Researcher: The target is the Fe3+ hydroxamate ABC transporter substrate-binding protein from Eubacteriales, possibly just one domain of it.

Target sequence: MKQIYICNGCGKKINGKEQDFLHVQKEWGYFSSKDMELHEFYLCEECYDKLLSVLEIPVKIEEVTEV

Starting antibody Fv, with heavy (HC) and light (LC) chains each numbered sequentially: VH: EVQLLESGGGVVQPGGSLRLSCAASGFILKDETMNWVRQAPGRGLEWVSAISGIRGLTYYADSVKGRFTISRDNSKNTLYLQMNSLRAEDTAVYYCAKSLYPLGGEITDESEEYWGQGTLVTVSS VL: DIVMTQSPLSLPVTPGEPASISCRSSQSDDGDLPSDLIDWYLQKPGQSPQLLIYLVDDRASGVPDRFSGSGSGTDFTLKISRVEAEDVGVYYCMQLHRGRETFGQGTRLEIK

The two are predicted to dock like this:
């Protein structure tokens, strides 16, 4: 069973069984010019980091513990 | 069964125009990336243009930019290449092709690439 | 703009022997990450091109396992473990970058 994706940011192959990645699905609503559209893309970790670097306010990062 | 059928090739003088067509069946054009690739006689493959997705994002090789226009008619499931200001170096067989690479980036067992048979364009005085 | 440089440009092979074709990308970019959008094509005499390998090393449907791809960064290789008469034709590498395709010059494989 394949879990292969292509990073939309850089074109690298992502093996979903071995690498974590960002998967975005966004359904835009009637307050947007994209109303009725579902947008979907994948970013490898490196391209996610590049995306973060252009944000005006840094993302909130919290350590998650599971006990 | 997926099929791509090019048409509209022919002989034209330098400075003239032609419109190529690529009729697609077995898939929906607007959901894919479609390419035009050409091959001059005795030469290698040269990518010409692409159109991708519902928004119809377009891309062109520098050698044709400003002279060629890729488009499609989704109601006819047909891809077009409008070629203006033709030059001798545009002489080639022109192929249309459906990219294997899915929009959105997920590779599946349905991910496949298809090519048409090509149509010949000759630019000669 | 990317240039894909293939070698050799002509490859005479004795049937049953291995063959190897190299492709180098000139991908010069300002901080772009390495890409795996590398494909290999075969164009048999009188035919349209057909995809052999995509994403560096994945075989397209129906392609025999004697064809294999490898490489990373800017250097990529197509190998045929045992050349058969039906393998005659011109082989192209291709890189997809920012919506643009760039083909190598082609390698003509011929039977000696």
């Amino acid at each position: 069973m394949k879990q292969i994706y292509i990073c939309n940011g850089c074109g690298k192959k992502i093996n979903g069984k071995e690498q974590d990645f960002l998967h975005v699905q966004k359904e835009w609503g009637y307050f947007s010019s994209k109303d009725m559209e579902l947008h979907e893309f994948y970013l490898c970790e490196e391209c996610y980091d590049k995306l973060l670097s252009v944000l005006e306010i840094p993302v909130k990062i919290e350590e998650v513990t599971e006990v | 069964e997926v099929q791509l059928l090019e048409s509209g090739g022919g002989v034209v003088q330098p400075g003239g125009s032609l419109r190529l067509s690529c009729a697609a069946s077995g898939f929906i054009l607007k959901d894919e990336t479609m390419n035009w690739v050409r091959q001059a006689p005795g030469r290698g493959l040269e990518w010409v243009s692409a159109i991708s997705g519902i928004r119809g994002l377009t891309y062109y090789a520098d050698s044709v930019k400003g002279r060629f226009t890729i488009s499609r008619d989704n109601s006819k499931n047909t891809l077009y290449l409008q070629m203006n200001s033709l030059r001798a170096e545009d002489t080639a067989v022109y192929y249309c092709a459906k990219s294997l690479y899915p929009l959105g980036g997920e590779i599946t067992d349905e991910s496949e690439e298809y090519w048409g048979q090509g149509t010949l364009v000759t630019v000669s005085s | 703009d990317i240039v894909m440089t293939q070698s050799p440009l002509s490859l005479p092979v004795t049937p049953g022997e291995p063959a190897s074709i190299s492709c180098r990308s000139s991908q010069s970019d300002d901080g772009d990450l390495p890409s795996d959008l590398i494909d290999w094509y075969l164009q048999k005499p009188g035919q349209s091109p057909q995809l052999l390998i995509y994403l560096v090393d994945d075989r397209a449907s129906g392609v025999p396992d004697r064809f294999s791809g490898s490489g990373s960064g800017t250097d990529f290789t197509l190998k045929i473990s045992r050349v058969e008469a039906e393998d005659v034709g011109v082989y192209y590498c291709m890189q997809l970058h920012r919506g643009r395709e760039t083909f190598g010059q082609g390698t003509r494989l011929e039977i000696k």

Modeller: Every structure and binding effect here is computed, not measured.

Researcher: Does a variant with HC G104→R, LC D32→W and LC L55→V bind more tightly than the starting design?

Modeller: No, predicted binding is weaker. LC L55, in CDR-L2, packs against target I6 and K13, which a shorter valine may struggle to reach. The other two positions contribute little contact. No reliable pose emerges, so the cause stays open.

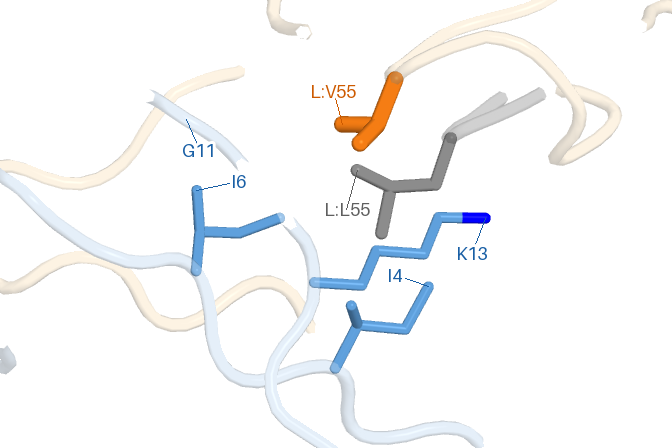
LC L55→V beside target I4, I6 and K13, with old side chains gray, new ones orange and target residues blue. Only one of the repeated predictions is pictured each time, with dashes for its possible hydrogen bonds; some don't hold up in repeat predictions, and the text doesn't count them.

Researcher: Is HC G104→I with LC L33→I and D36→T at least as good as the running best?

Modeller: No, it is predicted to fall short, and its placement is uncertain. In CDR-L1, L33 rests on target C10, E46 and K50, while D36 hydrogen-bonds to the backbone of G11 and K13. All three replacements are β-branched, which might strain the loops.

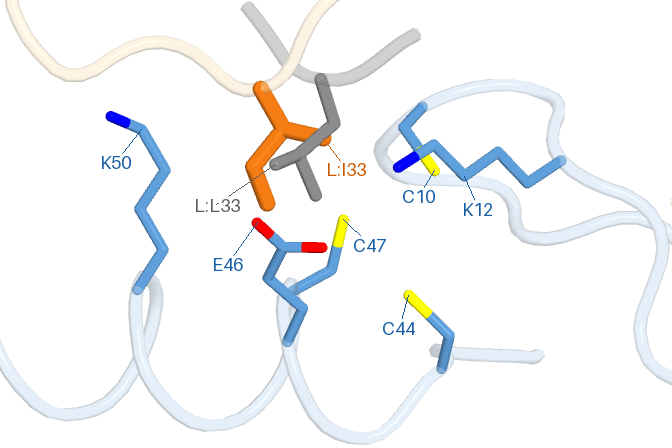
LC L33→I near target C10, E46 and K50.

Researcher: Is HC G104→Q and I107→V with LC D57→S a stronger binder or a weaker one?

Modeller: Neither; it is modelled as about equivalent. In CDR-H3, Q104 gains packing on target E40, while V107 keeps its backbone bond to I4 but loses packing there. LC S57 replaces a salt bridge to target K13 with a hydrogen bond. Gains and losses may cancel.

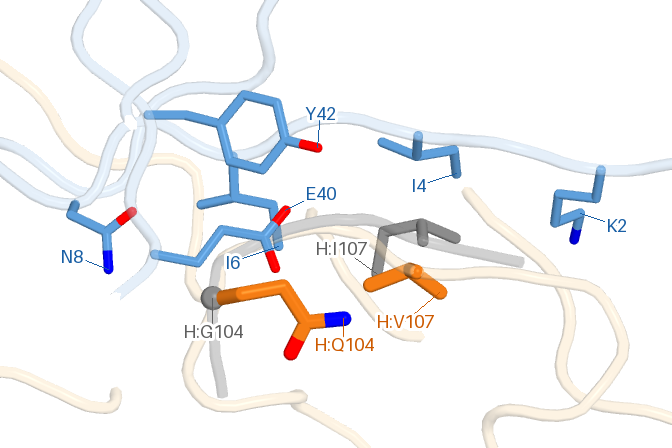
HC I107→V and G104→Q near target I4, I6 and E40.

Researcher: Imagine HC Y101→F with LC S35→W and D57→W. How would affinity compare?

Modeller: Predicted affinity is lower, with no dependable pose. Phenylalanine could preserve HC Y101's packing on target I6, but LC W57 cannot form the salt bridge to K13, and LC W35 may crowd target C10 and G11.

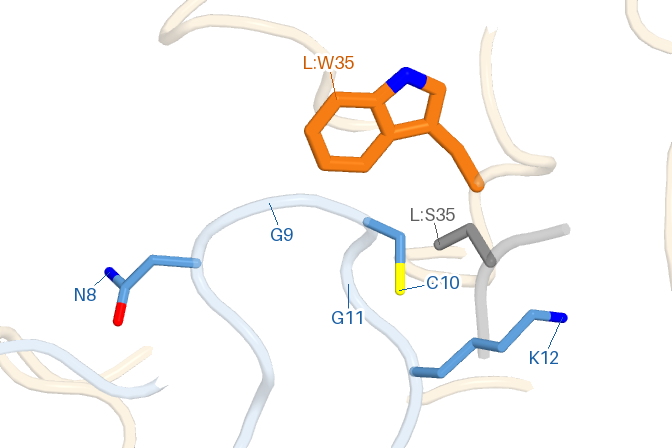
LC S35→W beside target C10 and G11.

Researcher: Does HC I107→V with LC D30→P and H97→K tighten binding?

Modeller: No, computed binding weakens, and the complex is poorly defined. Neither LC position has a steady target contact beforehand, and HC V107 was tolerated in an earlier combination, so the contacts don't explain this.

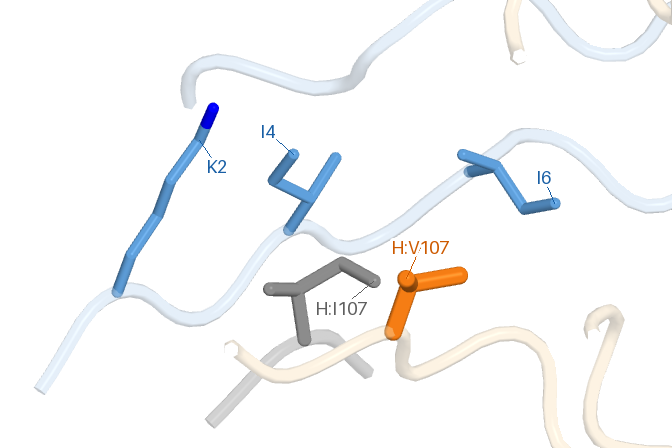
HC I107→V near target I4 and I6.

Researcher: Does LC D58→E alone hold its own against the running best?

Modeller: Yes, it roughly matches it in the predictions. The longer acid keeps the salt bridge to target K13, adds another to K2 and packs on I4. However, LC Y54 and L55 lose hydrogen bonds to those lysines, perhaps offsetting the gain.

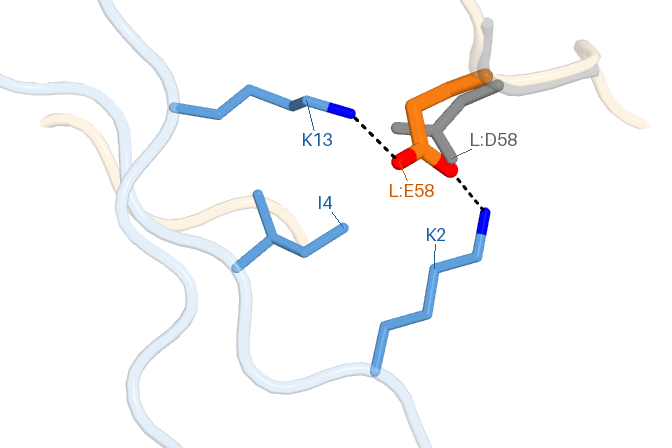
LC D58→E with target K2, I4 and K13.

Researcher: Which better describes HC E106→L, stronger or weaker?

Modeller: A stronger binder, by prediction, and it becomes the running best. Glutamate packs on target Y5 and Y42; leucine keeps both and adds Q3. A nonpolar side chain probably suits these aromatic rings better than a charged one. HC D109 also gains packing and a hydrogen bond with target K2.

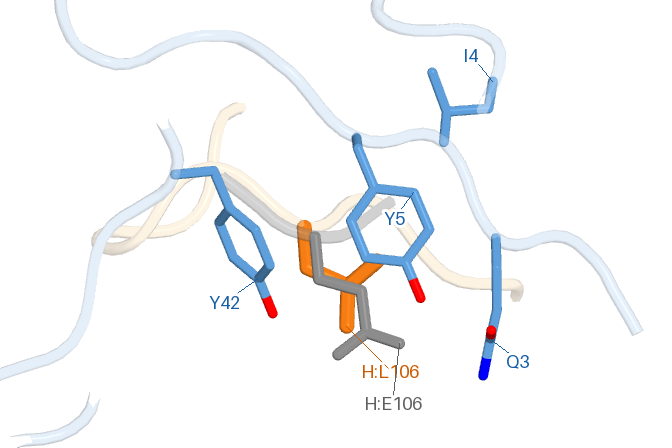
HC E106→L with target Q3, Y5 and Y42.

Researcher: Suppose the only change is HC L106→G. What happens to affinity?

Modeller: Predicted affinity drops sharply, and no convincing pose remains. Glycine removes the side chain covering target Q3, Y5 and Y42, and may also loosen CDR-H3.

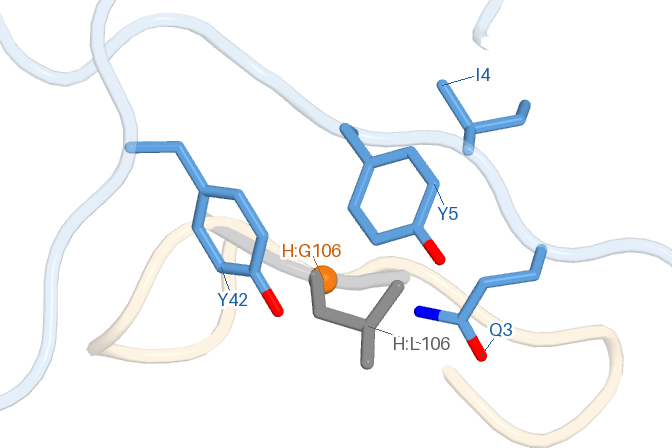
HC L106→G near target Q3, Y5 and Y42.

Researcher: Does LC S35→L, Y54→M and L55→F give tighter binding?

Modeller: No, expected binding is far weaker. Methionine lacks the hydroxyl of framework residue Y54, which hydrogen-bonds to target K2. The other mutations add bulk near target G11 and I6. Without a trustworthy pose, none can be singled out.

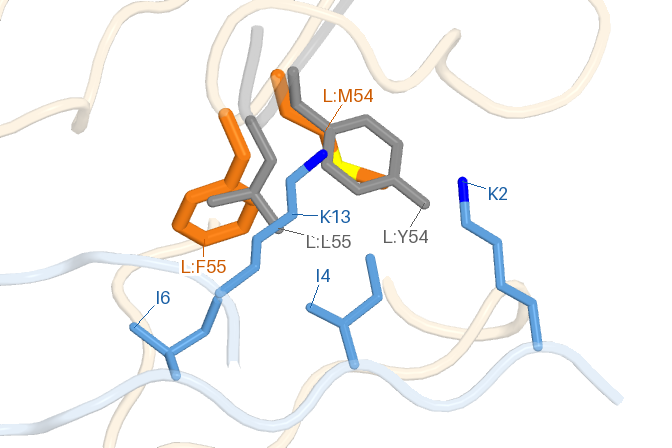
LC L55→F and Y54→M near target K2, I6 and K13.

Researcher: Can HC G105→A with LC S35→F and Y54→L match the running best?

Modeller: No, it is predicted to fall far short, with no settled pose. HC G105 pairs backbone to backbone with target I6, where even a methyl group might interfere. Again, though, LC position 35 grows and LC Y54's hydroxyl disappears.

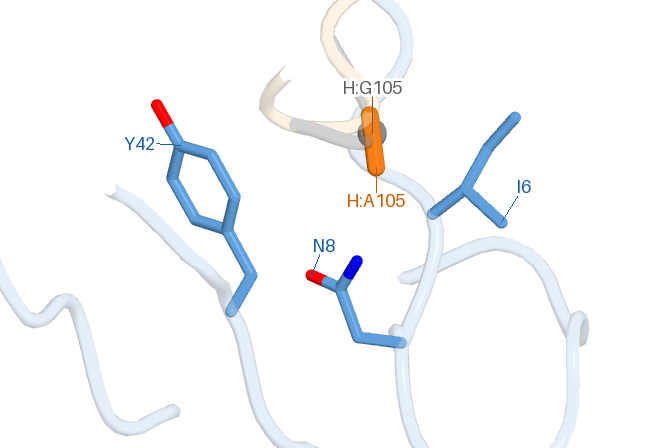
HC G105→A near target I6, N8 and Y42.

Researcher: Stronger or weaker with HC I107→L plus LC D58→E and L96→D?

Modeller: Stronger in the model, and all three carry forward. HC L107 keeps the backbone bond to target I4 and packs on both I4 and I6. LC E58 bridges target K2 and K13, while LC D96 makes no steady contact. HC D109 gains backbone pairing with target K2. E58 alone was neutral earlier, so the benefit may depend on the combination.

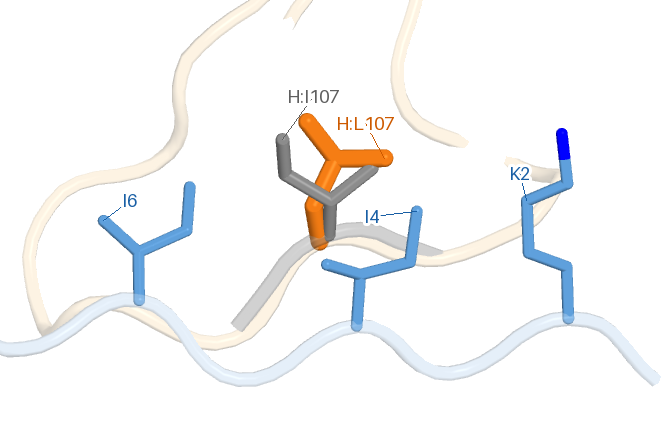
HC I107→L with target K2, I4 and I6.

Researcher: Picture the reversion HC L106→E on this background. How does affinity compare?

Modeller: Computed affinity is lower. Glutamate still touches target Y5 and Y42, but loses Q3 and sits near the like-charged E40. HC D109 also loses its hydrogen bonds to target K2. Charge repulsion plausibly adds to leucine's advantage.

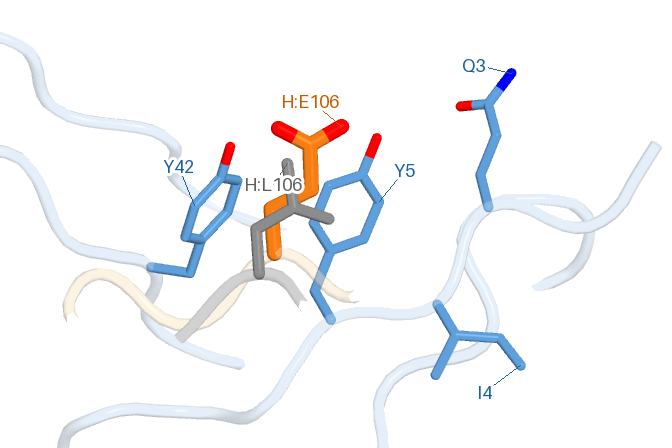
HC L106→E with target Q3, Y5 and Y42.

Researcher: Does LC D30→P, L33→P and P34→V bind more tightly?

Modeller: Yes, it is predicted to, and this is the new running best. P33 gives up packing on target C10 and E46, and P30 has no steady contact. V34 makes a backbone hydrogen bond to target K12, possibly using the amide hydrogen that proline lacks. LC R98 in CDR-L3 also reaches the backbone of target G9. The relocated prolines may reshape CDR-L1 favorably.

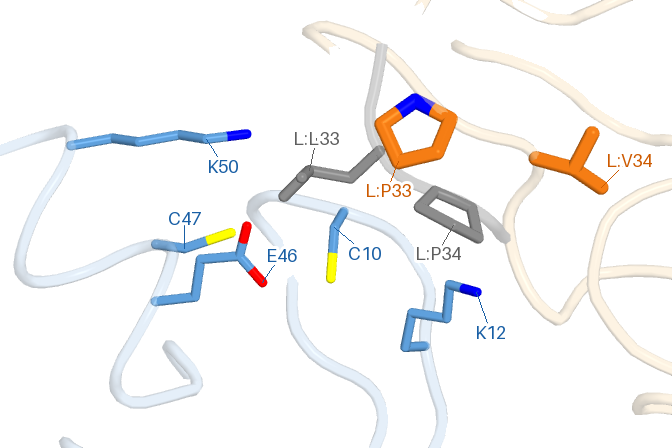
LC L33→P and P34→V near target C10, K12 and E46.

Researcher: Is HC L106→I and L107→I with LC V34→P at least as good?

Modeller: No, it falls short in the predictions. HC I106 loses target Q3, HC I107 shifts its packing from I4 to I6, and LC P34 loses the hydrogen bond to K12. Any of these could matter.

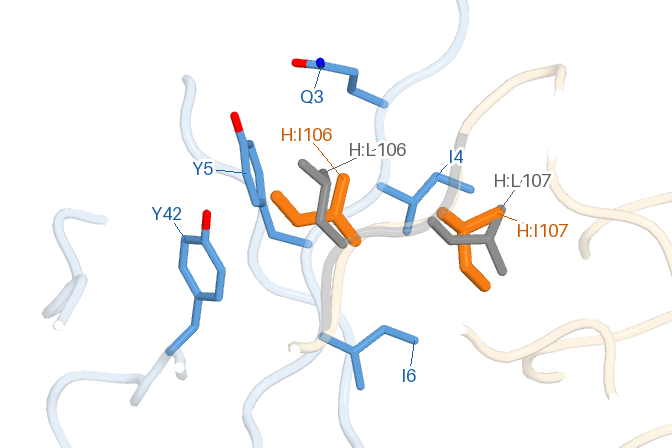
HC L106→I and L107→I near target Q3, I4, Y5, I6 and Y42.

Researcher: Would you call HC L107→V with LC P33→L and V34→P stronger or weaker?

Modeller: Weaker, as modelled. LC L33 regains packing on target C10, E46 and K50, but LC P34 again loses the bond to K12, and LC R98 lets go of G9. HC V107 packs on target I6 instead of I4.

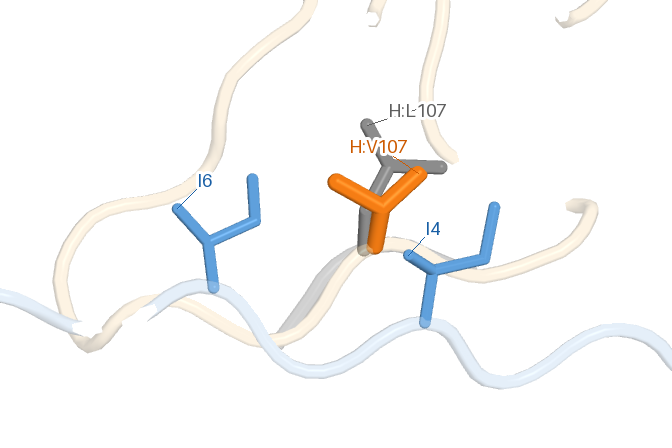
HC L107→V near target I4 and I6.

Researcher: And how would affinity compare with HC L107→V alone?

Modeller: Predicted affinity is roughly unchanged, so leucine stays. Valine loses packing on target I4 but keeps the backbone bond. LC R98 loses its G9 bond here too, apparently at little cost. This points to the CDR-L1 mutations as the previous variant's problem.

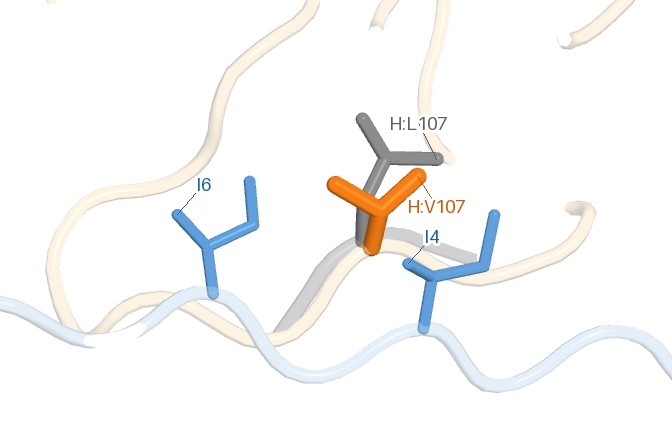
HC L107→V beside target I4 and I6.

Researcher: Does HC L107→A with LC S35→V and L55→F improve binding?

Modeller: No, predicted binding is much weaker. HC A107 keeps only its backbone bond to target I4, while LC V35 and F55 retain their predecessors' contacts. HC Y101 loses target I6, and LC Y54 loses its bond to K2. The phenyl ring may displace neighbors, but the contacts don't clearly explain so large a drop.

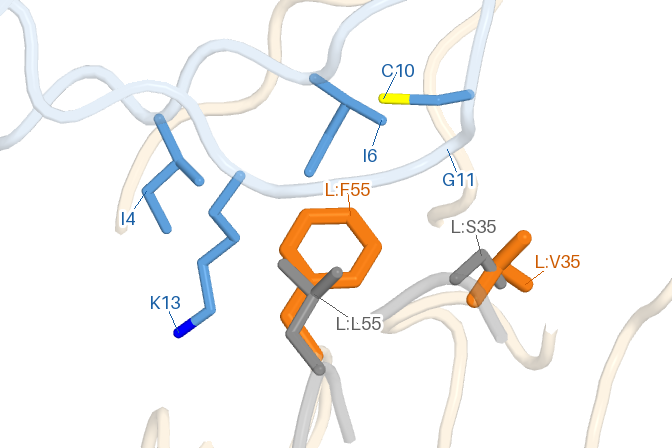
LC L55→F and S35→V near target I4, I6, G11 and K13.

Researcher: Does LC L55→K measure up to the running best?

Modeller: No, it is predicted to be far worse, with no credible pose. Leucine packs on target I4, I6 and K13. Lysine would put a positive charge against two hydrophobic residues and beside another lysine, probably a poor fit on both counts.

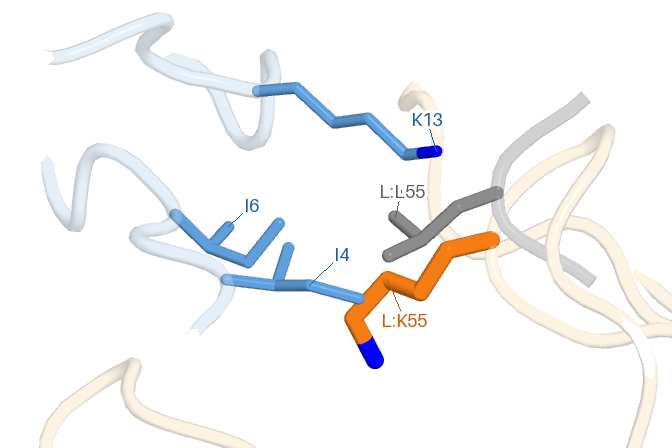
LC L55→K near target I4, I6 and K13.

Researcher: Which design is best overall?

Modeller: The one carrying HC E106→L and I107→L with LC D30→P, L33→P, P34→V, D58→E and L96→D. It is predicted to bind far better than the start, with moderate confidence in its interface.

Final sequence: VH: EVQLLESGGGVVQPGGSLRLSCAASGFILKDETMNWVRQAPGRGLEWVSAISGIRGLTYYADSVKGRFTISRDNSKNTLYLQMNSLRAEDTAVYYCAKSLYPLGGLLTDESEEYWGQGTLVTVSS VL: DIVMTQSPLSLPVTPGEPASISCRSSQSDPGDPVSDLIDWYLQKPGQSPQLLIYLVDERASGVPDRFSGSGSGTDFTLKISRVEAEDVGVYYCMQDHRGRETFGQGTRLEIK

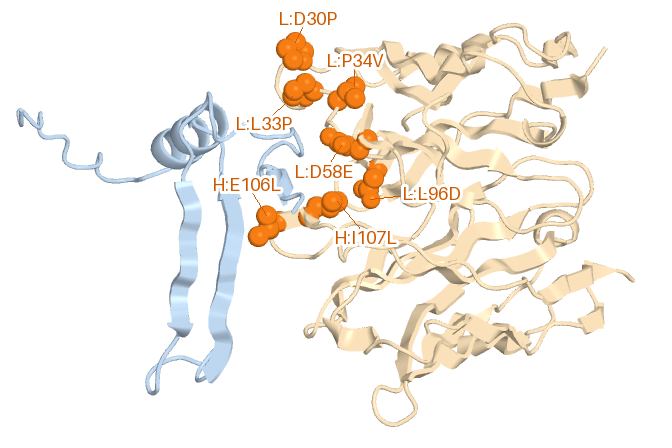
The final complex, with the target pale blue, the binder pale orange and side chains that differ from the start as orange spheres.

Researcher: What does this target want from a binder?

Modeller: The predictions favor a CDR-H3 that pairs with the target's first strand, through the backbones of HC G105 with I6 and HC L107 with I4. The clearest side-chain preferences are leucine at HC 106, over target Q3, Y5 and Y42, and leucine at LC 55, against I4, I6 and K13. HC 107 accepts leucine or valine.

Around that core, the favored design has acids at LC 57 and 58 facing target K13, with E58 also reaching K2. LC Y54 hydrogen-bonds to target K2, and HC R55 pairs with E37. In CDR-L1, V34 and D36 hydrogen-bond along target G11 to K13.

The predictions disfavor glutamate or glycine at HC 106 and lysine at LC 55. Restoring proline at LC 34, enlarging LC S35, replacing LC Y54 and putting phenylalanine at LC 55 also look risky, though that evidence comes only from combined mutations.